Designing an antibody Fv against an ATP synthase alpha subunit C-terminal domain-containing protein

The target, from a Verrucomicrobiota bacterium: MEEQVAVMWAMQNGYLDAVPVDRVKEYQLKLQDWLQTRKTALLGAIREKKELDKDLESQLKAALDEFKTTWR

The starting Fv, numbered sequentially along each chain: VH: EVQLVESGAEVKKPGASVKVSCKASGYTSGLHTITWVRQAPGQGLEWMGWIIEELDFKNYAQRLQGRVTMTTDTSTSTAYMELRSLRSDDTAVYYCARIYFEYSGGRLRKKVPWGQGTLVTVSS VL: DIQMTQSPSSLSASVGDRVTITCRASQSISSFLNWYQQKPGKAPKLLISAASYLQSGVPSRFSGSGSGTDFTLTISSLQPDDFATYYCQQTFDVDRTFGQGTKLEIK

Here is the predicted structure of the unmutated complex.
């Protein structure tokens, strides 16, 4: 659930728009795995709150920006 | 592509509630985000909130907190927006949009279809 | 709350002209900005996401640029189909506020 929220939020905010359409699936799967290994506290907070407040959105932006630097 | 059809125009009195529906046809599998936007006559666009279908995960505009409820019914591919305690300044056209990925030929493409809009008039 | 100010409020231009519409945020929003086109009586259409990413099916004469507080939408060679009102929207904050709109008339 919380990983899907993160991916849908990324899509909604244009993070996937730079990814070639034939690699979007790969990006999505790698992002989900990376969040589960590196951002467990963030994912836990998303699950508990059931909404994205300003603090959680800020953390999610930072996580997505960090993942972006590792994507090739 | 998914097409969105919204419910018909409504006339309400102040203090009443309205529930606008947004039915998707040609629905594909996968998660959809539904966003609601309204536009008062002769005015600009106002974001109302979003909900992720099936996940019951949503955010509402601060201005509308406590008055708005967004829900989905996956069995009918329909999203709902309910606005309570209506005031004359809630007179507007209410639009829904869906954001989703469409998979075809090994490619995922973002799609953002919109409904035709629903006029809600709140008589003073 | 993040206020989005568009300029101009309206403009007239001829087919073939290069048109620039600007949007200014009351605080830095990084690149979290969308551009929409809306024709009279129709729903809005997303043109550009994340300040610069052209959406599928949008003609290549449309482009977006900027980050921080100042953003532009450019139409490189205006076509009759481009008569519309254009809105920016910040997606940086939880409340995803729109600018007031820019009406483009073709003359």
């Amino acid at each position: 659930m919380e990983e899907q929220v993160a991916v849908m939020w990324a899509m909604q905010n244009g993070y996937l728009d730079a990814v070639p359409v034939d690699r979007v699936k790969e990006y999505q799967l790698k992002l989900q795995d990376w969040l589960q290994t590196r951002k467990t506290a963030l994912l836990g907070a998303i699950r508990e709150k059931k909404e994205l407040d300003k603090d959680l959105e800020s953390q999610l932006k930072a996580a997505l920006d960090e993942f972006k630097t590792t994507w090739r | 592509e998914v097409q969105l059809v919204e419910s018909g125009a409504e006339v309400k009195k102040p203090g009443a509630s309205v529930k606008v529906s947004c039915k998707a046809s040609g629905y594909t599998s996968g998660l959809h985000t539904i966003t609601w936007v309204r536009q008062a006559p002769g005015q600009g666009l106002e974001w109302m909130g979003w909900i992720i279908e099936e996940l019951d995960f949503k955010n509402y505009a601060q201005r509308l907190q406590g008055r708005v409820t967004m829900t989905t019914d996956t069995s009918t591919s329909t999203a709902y927006m309910e606005l309570r305690s209506l005031r004359s300044d809630d007179t507007a056209v209410y639009y829904c949009a869906r954001i989703y990925f469409e998979y075809s030929g090994g490619r995922l493409r973002k799609k953002v279809p919109w409904g035709q809009g629903t006029l809600v008039t709140v008589s003073s | 709350d993040i206020q989005m100010t568009q300029s101009p409020s309206s403009l007239s231009a001829s087919v073939g002209d290069r048109v620039t519409i600007t949007c200014r945020a009351s605080q830095s929003i990084s690149s979290f900005l969308n551009w929409y086109q809306q024709k009279p009586g129709k729903a809005p259409k997303l043109l550009i996401s994340a300040a610069s990413y052209l959406q599928s099916g949008v003609p290549s004469r449309f482009s977006g640029s900027g980050s921080g507080t100042d953003f532009t939408l450019t139409i490189s060679s205006l076509q009759p189909d481009d008569f519309a009102t254009y809105y920016c929207q910040q997606t940086f904050d939880v409340d995803r506020t729109f600018g007031q709109g820019t009406k483009l008339e073709i003359k």

Every structure and binding outcome here came from computation rather than measurement.

Step 1. If the binder took on VH S29->L, its predicted engagement with the target was severely impaired. VH S29, in CDR-H1, had no stable target contact, and the leucine variant could not be placed reliably. The contacts offered no explanation, though a bulkier side chain may have disturbed the loop. The starting design remained the baseline.

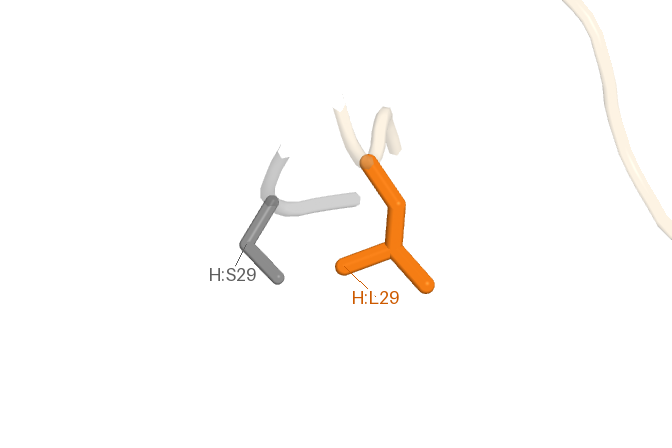
VH S29->L, with the old side chain gray and the new one orange; target residues, blue in the close-ups, are too distant to appear here. Dashes in these pictures mark polar contacts in a single prediction; the text goes by what most predictions agree on, which may be fewer bonds.

Step 2. Predicted binding by the VL V94->A variant trailed that of the baseline. In CDR-L3, valine had rested against target D53 and E57, whereas alanine made only a backbone hydrogen bond to E57. VH W50 gained contact with target W9, but CDR-H3 lost contacts with target L16, D22 and V24. Alanine probably offered too little packing surface, and valine stayed.

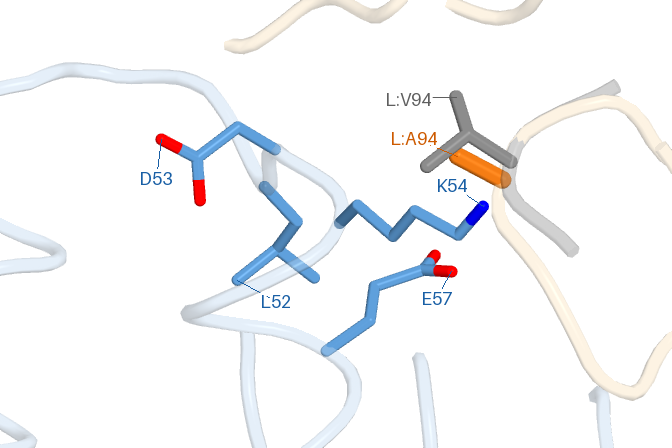
VL V94->A beside target L52, D53, K54 and E57.

Step 3. Given VH L31->F, the model expected greatly diminished binding. This CDR-H1 leucine had lain against Q4 and M8 on the target's first helix. With phenylalanine, no dependable complex emerged, perhaps because the rigid ring could not fit there. The change was dropped.

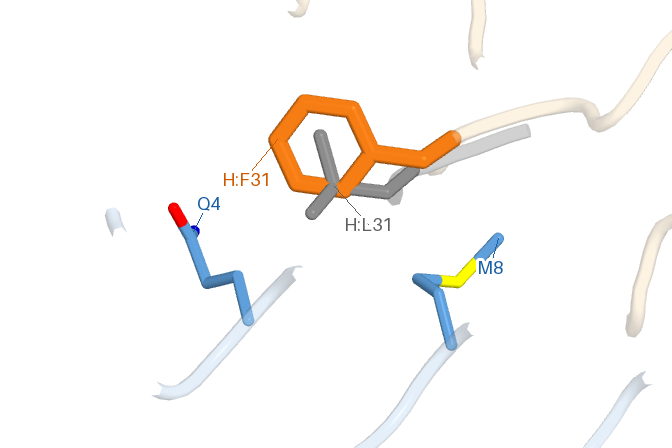
VH L31->F beside target Q4 and M8.

Step 4. The bottom line on VH L31->I/R109->H was poorer predicted binding. Isoleucine still met target Q4 and M8, but histidine gave up the arginine's contact between CDR-H3 and target V21. VH L55 also left target M1, and VL Q55 lost its hydrogen bond to target D17. Either change could have been responsible, and neither was kept.

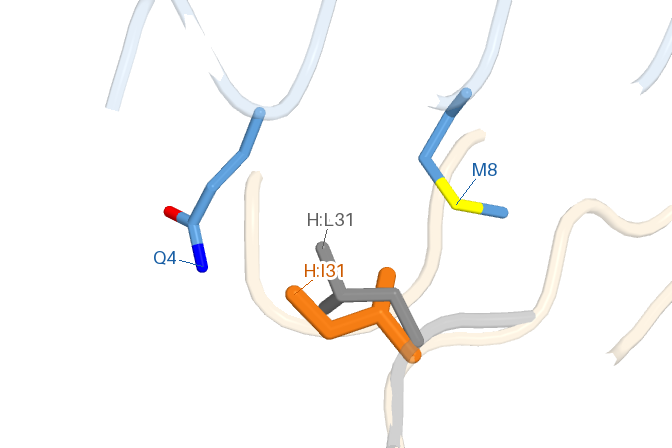
VH L31->I beside target Q4 and M8.

Step 5. With VH L31->P, modelled engagement was badly impaired. Leucine's contacts with target Q4 and M8 gave way to an uncertain pose. Proline restricts the backbone and has little reach. Together with step 3, this suggested that the site suited a flexible, medium-sized aliphatic side chain, and leucine was retained.

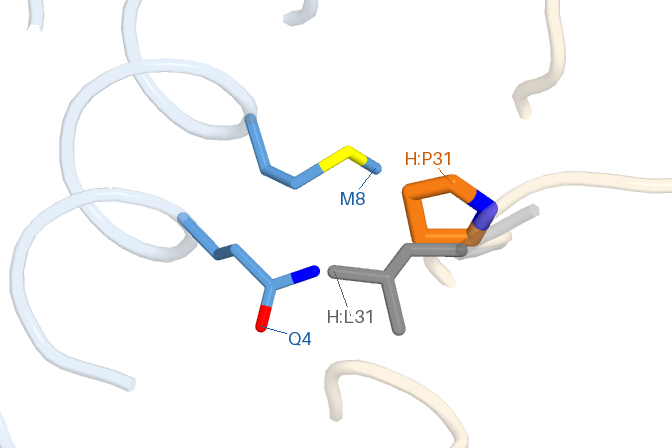
VH L31->P beside target Q4 and M8.

Step 6. Computed binding by the VL F92->V variant fell far behind the baseline's. The CDR-L3 phenylalanine had both packed against target K61 and hydrogen-bonded to it through the backbone; valine merely grazed target E57. VH T33 and F57 gained contacts with target Q12 and M1, respectively, while CDR-H3 lost contacts with target L16, V21 and V24. A ring lying along the lysine's hydrocarbon stem probably helped seat the Fv, and it stayed.

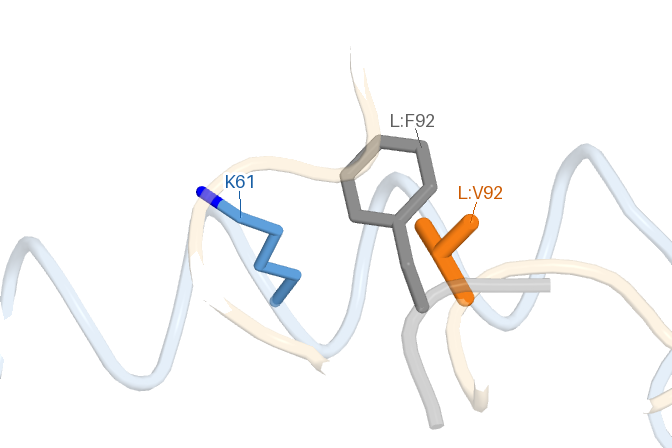
VL F92->V beside target K61.

Step 7. Given VL Y53->K, the model expected diminished binding. The CDR-L2 tyrosine had covered target D17 and A18. Lysine touched D17 and formed a salt bridge with it, but left A18. Despite new hydrogen bonds elsewhere, CDR-H3 lost contacts with target L16, D22 and V24. An exposed charge pair apparently could not replace the ring's broad surface, so tyrosine remained.

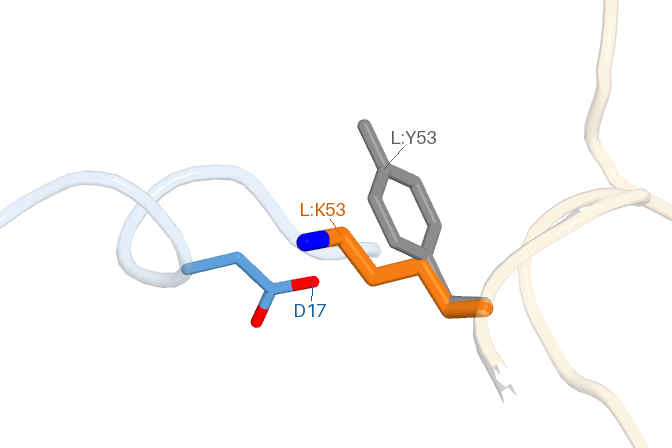
VL Y53->K beside target D17, with the old binder laid onto the new pose.

Step 8. For VH L108->F, the bottom line was improved predicted binding. At this CDR-H3 position, both residues made a backbone-to-backbone hydrogen bond with target V21 and leaned on target V24 and K25. Since the partners were unchanged, the larger ring may simply have covered the valine and the lysine's stem more fully. This variant became the baseline.

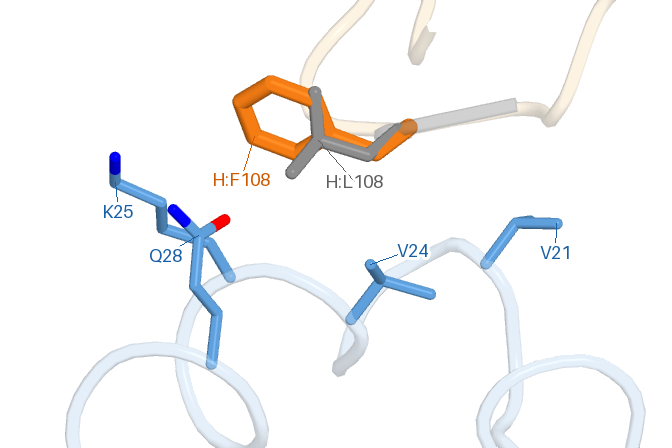
VH L108->F beside target V21, V24, K25 and Q28.

Step 9. When the binder took on VH Y103->N, its predicted engagement was enhanced. Neither residue at this CDR-H3 position made lasting contact with the target, so the contacts did not explain the gain. An effect on loop shape was one possibility. The change was carried forward.

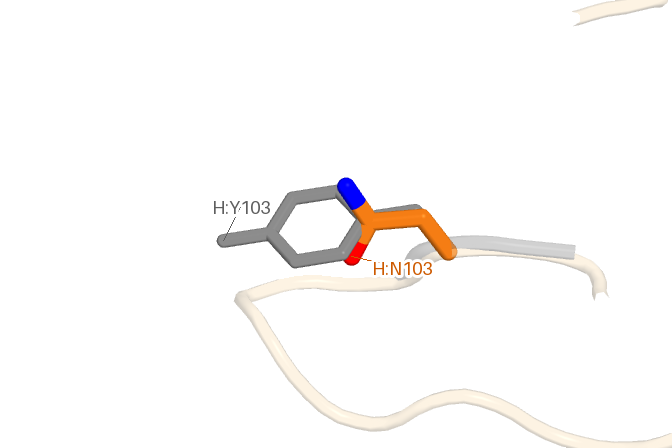
VH Y103->N, with no target residue near enough to be drawn.

Step 10. Predicted binding by the VH N59->A/I99->L variant surpassed that of the baseline. In CDR-H2, asparagine had touched target L52 and hydrogen-bonded to its backbone, while alanine only brushed target E51 and L52. In CDR-H3, isoleucine had contacted target M11, whereas leucine met target Q12. VH W50 gained a hydrogen bond to that Q12, and VH L55 and F57 reached target V5 and K49, respectively. VL T91 lost a hydrogen bond to target N13, and VL R96 its salt bridge with target E57. The interface seemed to have settled differently, but neither change could be credited alone. Both joined the baseline.

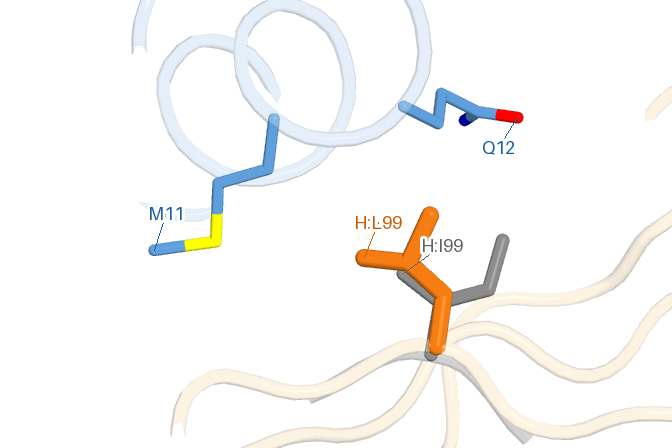
VH I99->L beside target M11 and Q12.

Step 11. Given VL Y53->D, the model expected sharply diminished binding. Tyrosine's packing against target D17 and A18 was replaced by a negative charge close to D17. As in step 7, losing the ring probably mattered, and repulsion could explain the larger drop here. Tyrosine was again retained.

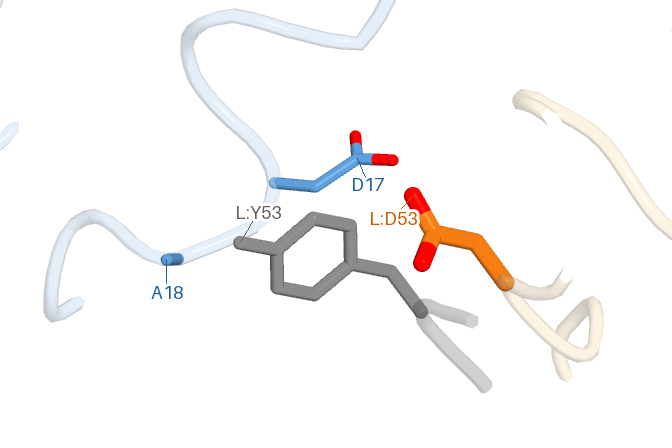
VL Y53->D beside target D17 and A18.

Step 12. The bottom line on VH D56->A/F57->Y was predicted binding about equal to the baseline's. In CDR-H2, alanine gave up the aspartate's salt bridge with target K50. Tyrosine kept the ring's contacts with target V5 and K49 through L52, exchanged target L56 for I46, and hydrogen-bonded to the backbone of I46 and K49. VH K58 lost its backbone bond with target K50, and VL V94 left target L52. Gains and losses may have cancelled; neither change was adopted.

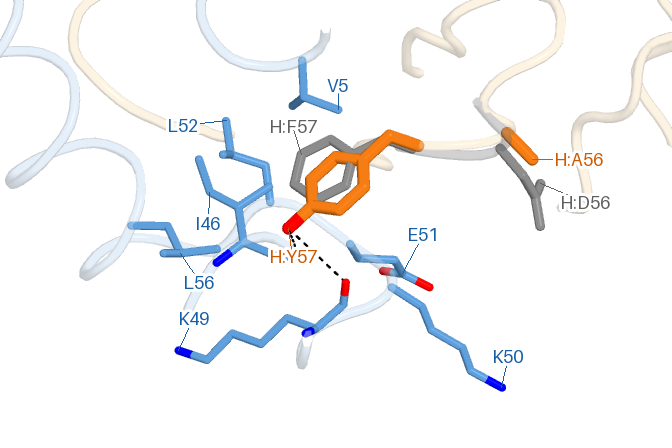
VH D56->A/F57->Y beside target V5, I46, K49, K50, E51, L52 and L56.

Step 13. With VH A59->Y/VL F92->K, modelled engagement was heavily impaired. Tyrosine, like alanine, made only glancing contact with target L52. Lysine kept the backbone hydrogen bond to target K61 but lost the ring's packing there. VH W50 let go of target Q12, and VH F57 of target K49, although the VL regained polar links to target D17 and E57. Losing the ring fitted the lesson of step 6, but the tyrosine may also have contributed. Both changes were discarded.

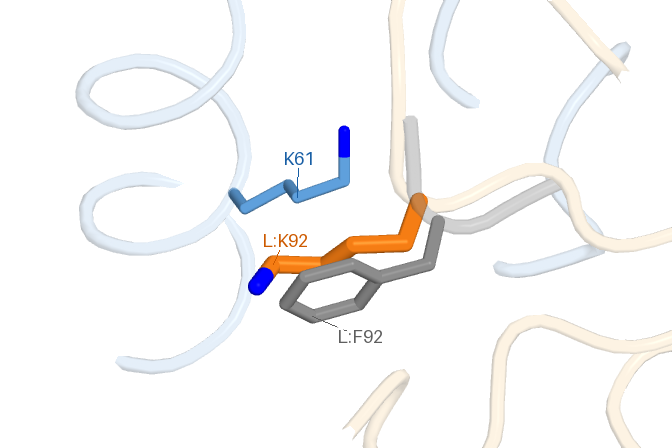
VL F92->K beside target K61.

Step 14. Predicted binding by the VH T33->R/I52->S variant lagged far behind the baseline's. The CDR-H1 threonine had skimmed target M8 and Q12, and the CDR-H2 isoleucine had sat against target V5 and M8. The variant had no trustworthy placement. Arginine may have crowded the helix, serine may have left its nonpolar face uncovered, or both. The baseline stood.

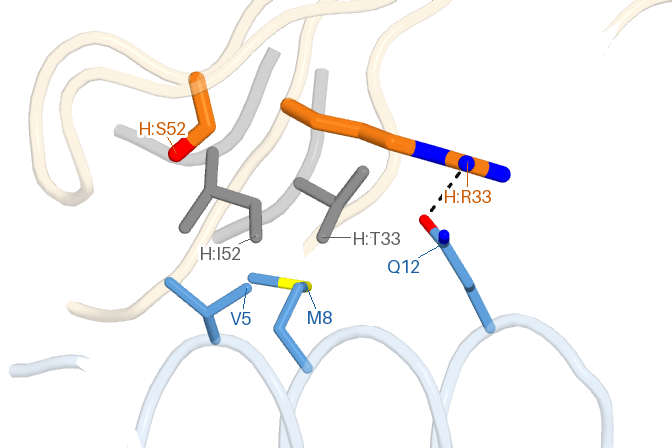
VH T33->R/I52->S beside target V5, M8 and Q12.

Step 15. Given VL Q55->K, the model expected essentially unaltered binding. In this baseline, the CDR-L2 glutamine had only fleeting contact with target D17, and lysine had no stable partner. A nearby opposite charge thus did not guarantee a salt bridge. The change was not kept.

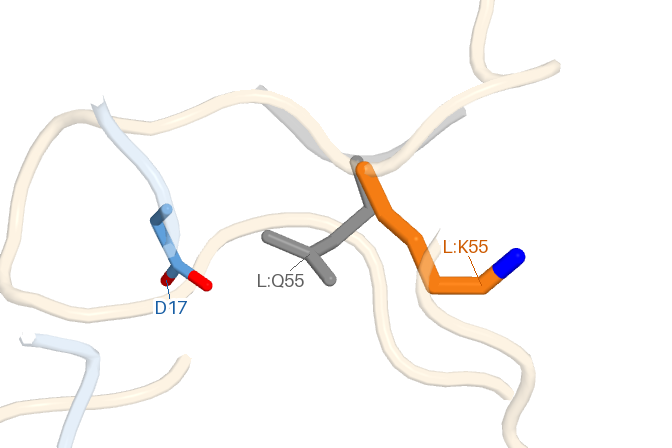
VL Q55->K beside target D17.

Step 16. For VH G106->K, the bottom line was little change in predicted binding. Both residues made only marginal contact from CDR-H3 to target V21 and D22. The added side chain probably faced solvent, and glycine stayed.

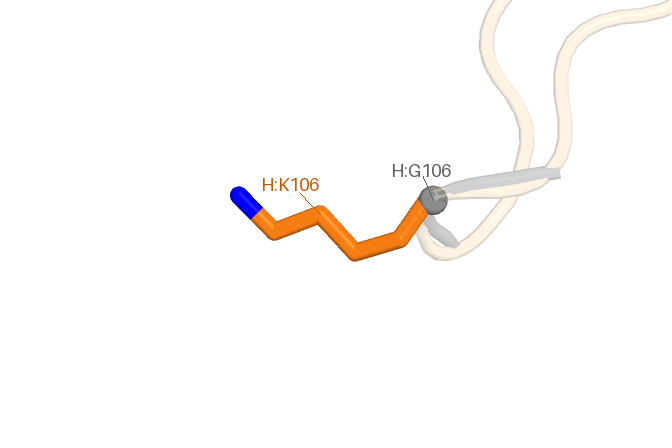
VH G106->K, with no target residue near enough to be drawn.

Step 17. If the binder took on VH F101->Y, its predicted engagement was roughly preserved. The CDR-H3 phenylalanine had nestled against target M11, L16 and V24; tyrosine kept M11 and V24 but lost L16. This nonpolar patch appeared to tolerate the hydroxyl without rewarding it, and phenylalanine remained.

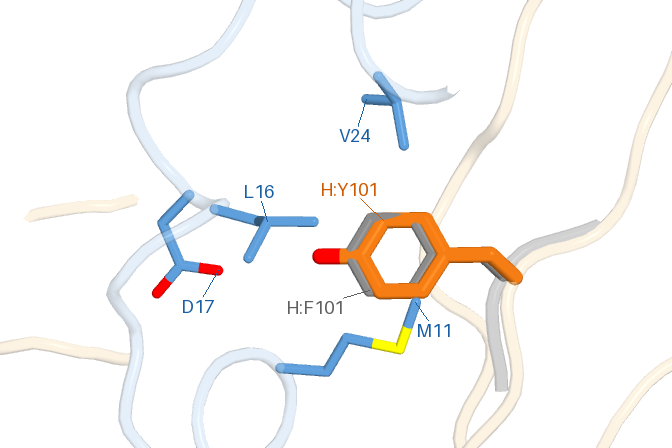
VH F101->Y beside target M11, L16, D17 and V24.

The best design was the baseline from step 10, carrying VH N59->A/I99->L/Y103->N/L108->F. It had a confidently modelled interface and was predicted to bind far better than the starting Fv.

Its sequence: VH: EVQLVESGAEVKKPGASVKVSCKASGYTSGLHTITWVRQAPGQGLEWMGWIIEELDFKAYAQRLQGRVTMTTDTSTSTAYMELRSLRSDDTAVYYCARLYFENSGGRFRKKVPWGQGTLVTVSS VL: DIQMTQSPSSLSASVGDRVTITCRASQSISSFLNWYQQKPGKAPKLLISAASYLQSGVPSRFSGSGSGTDFTLTISSLQPDDFATYYCQQTFDVDRTFGQGTKLEIK

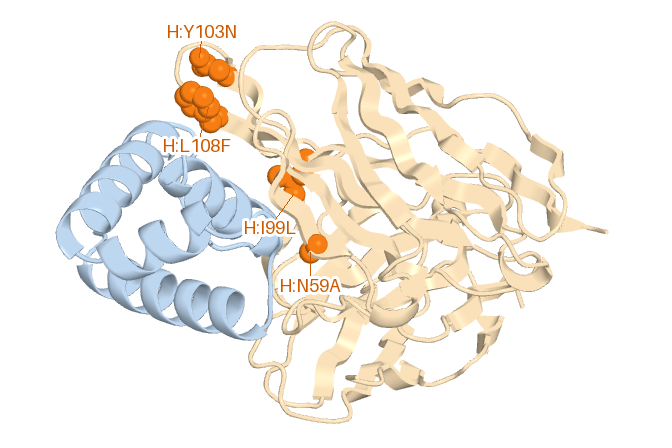
The whole final complex, with the target pale blue, the binder pale orange and the side chains that differ from the start as orange spheres.

The predictions favored broad packing against this target, even beside its charged residues. On the first helix, that meant aliphatic VH L31 and I52 against target Q4, V5 and M8, with VH W50, VH L99 and VL R96 gathered around target Q12. Aromatic rings suited VH 101 against target M11, L16 and V24, VH 108 against target V24 and K25, and VH 57 against the target's K49 to L52 loop. On the VL, the predictions favored Y53 over target D17 and A18, F92 along target K61, and V94 by target D53 and E57.

Polar support in the final model included backbone bonds from VH F108 to target V21 and from VH K58 to target K50 and L52. Salt bridges joined VH K110 to target D17 and VH D56 to target K50. Small residues at VH 59 and 103 belonged to the favored design, although the alanine was never tested alone and the asparagine's benefit was unexplained.

The predictions disfavored leucine at VH 29, phenylalanine or proline at VH 31, the VH T33->R/I52->S pair, and smaller side chains at VL 92 or 94. They also weighed against trading the VL 53 ring for a charge, especially a negative one beside target D17. Extra lysines at the edge of the interface brought no predicted gain.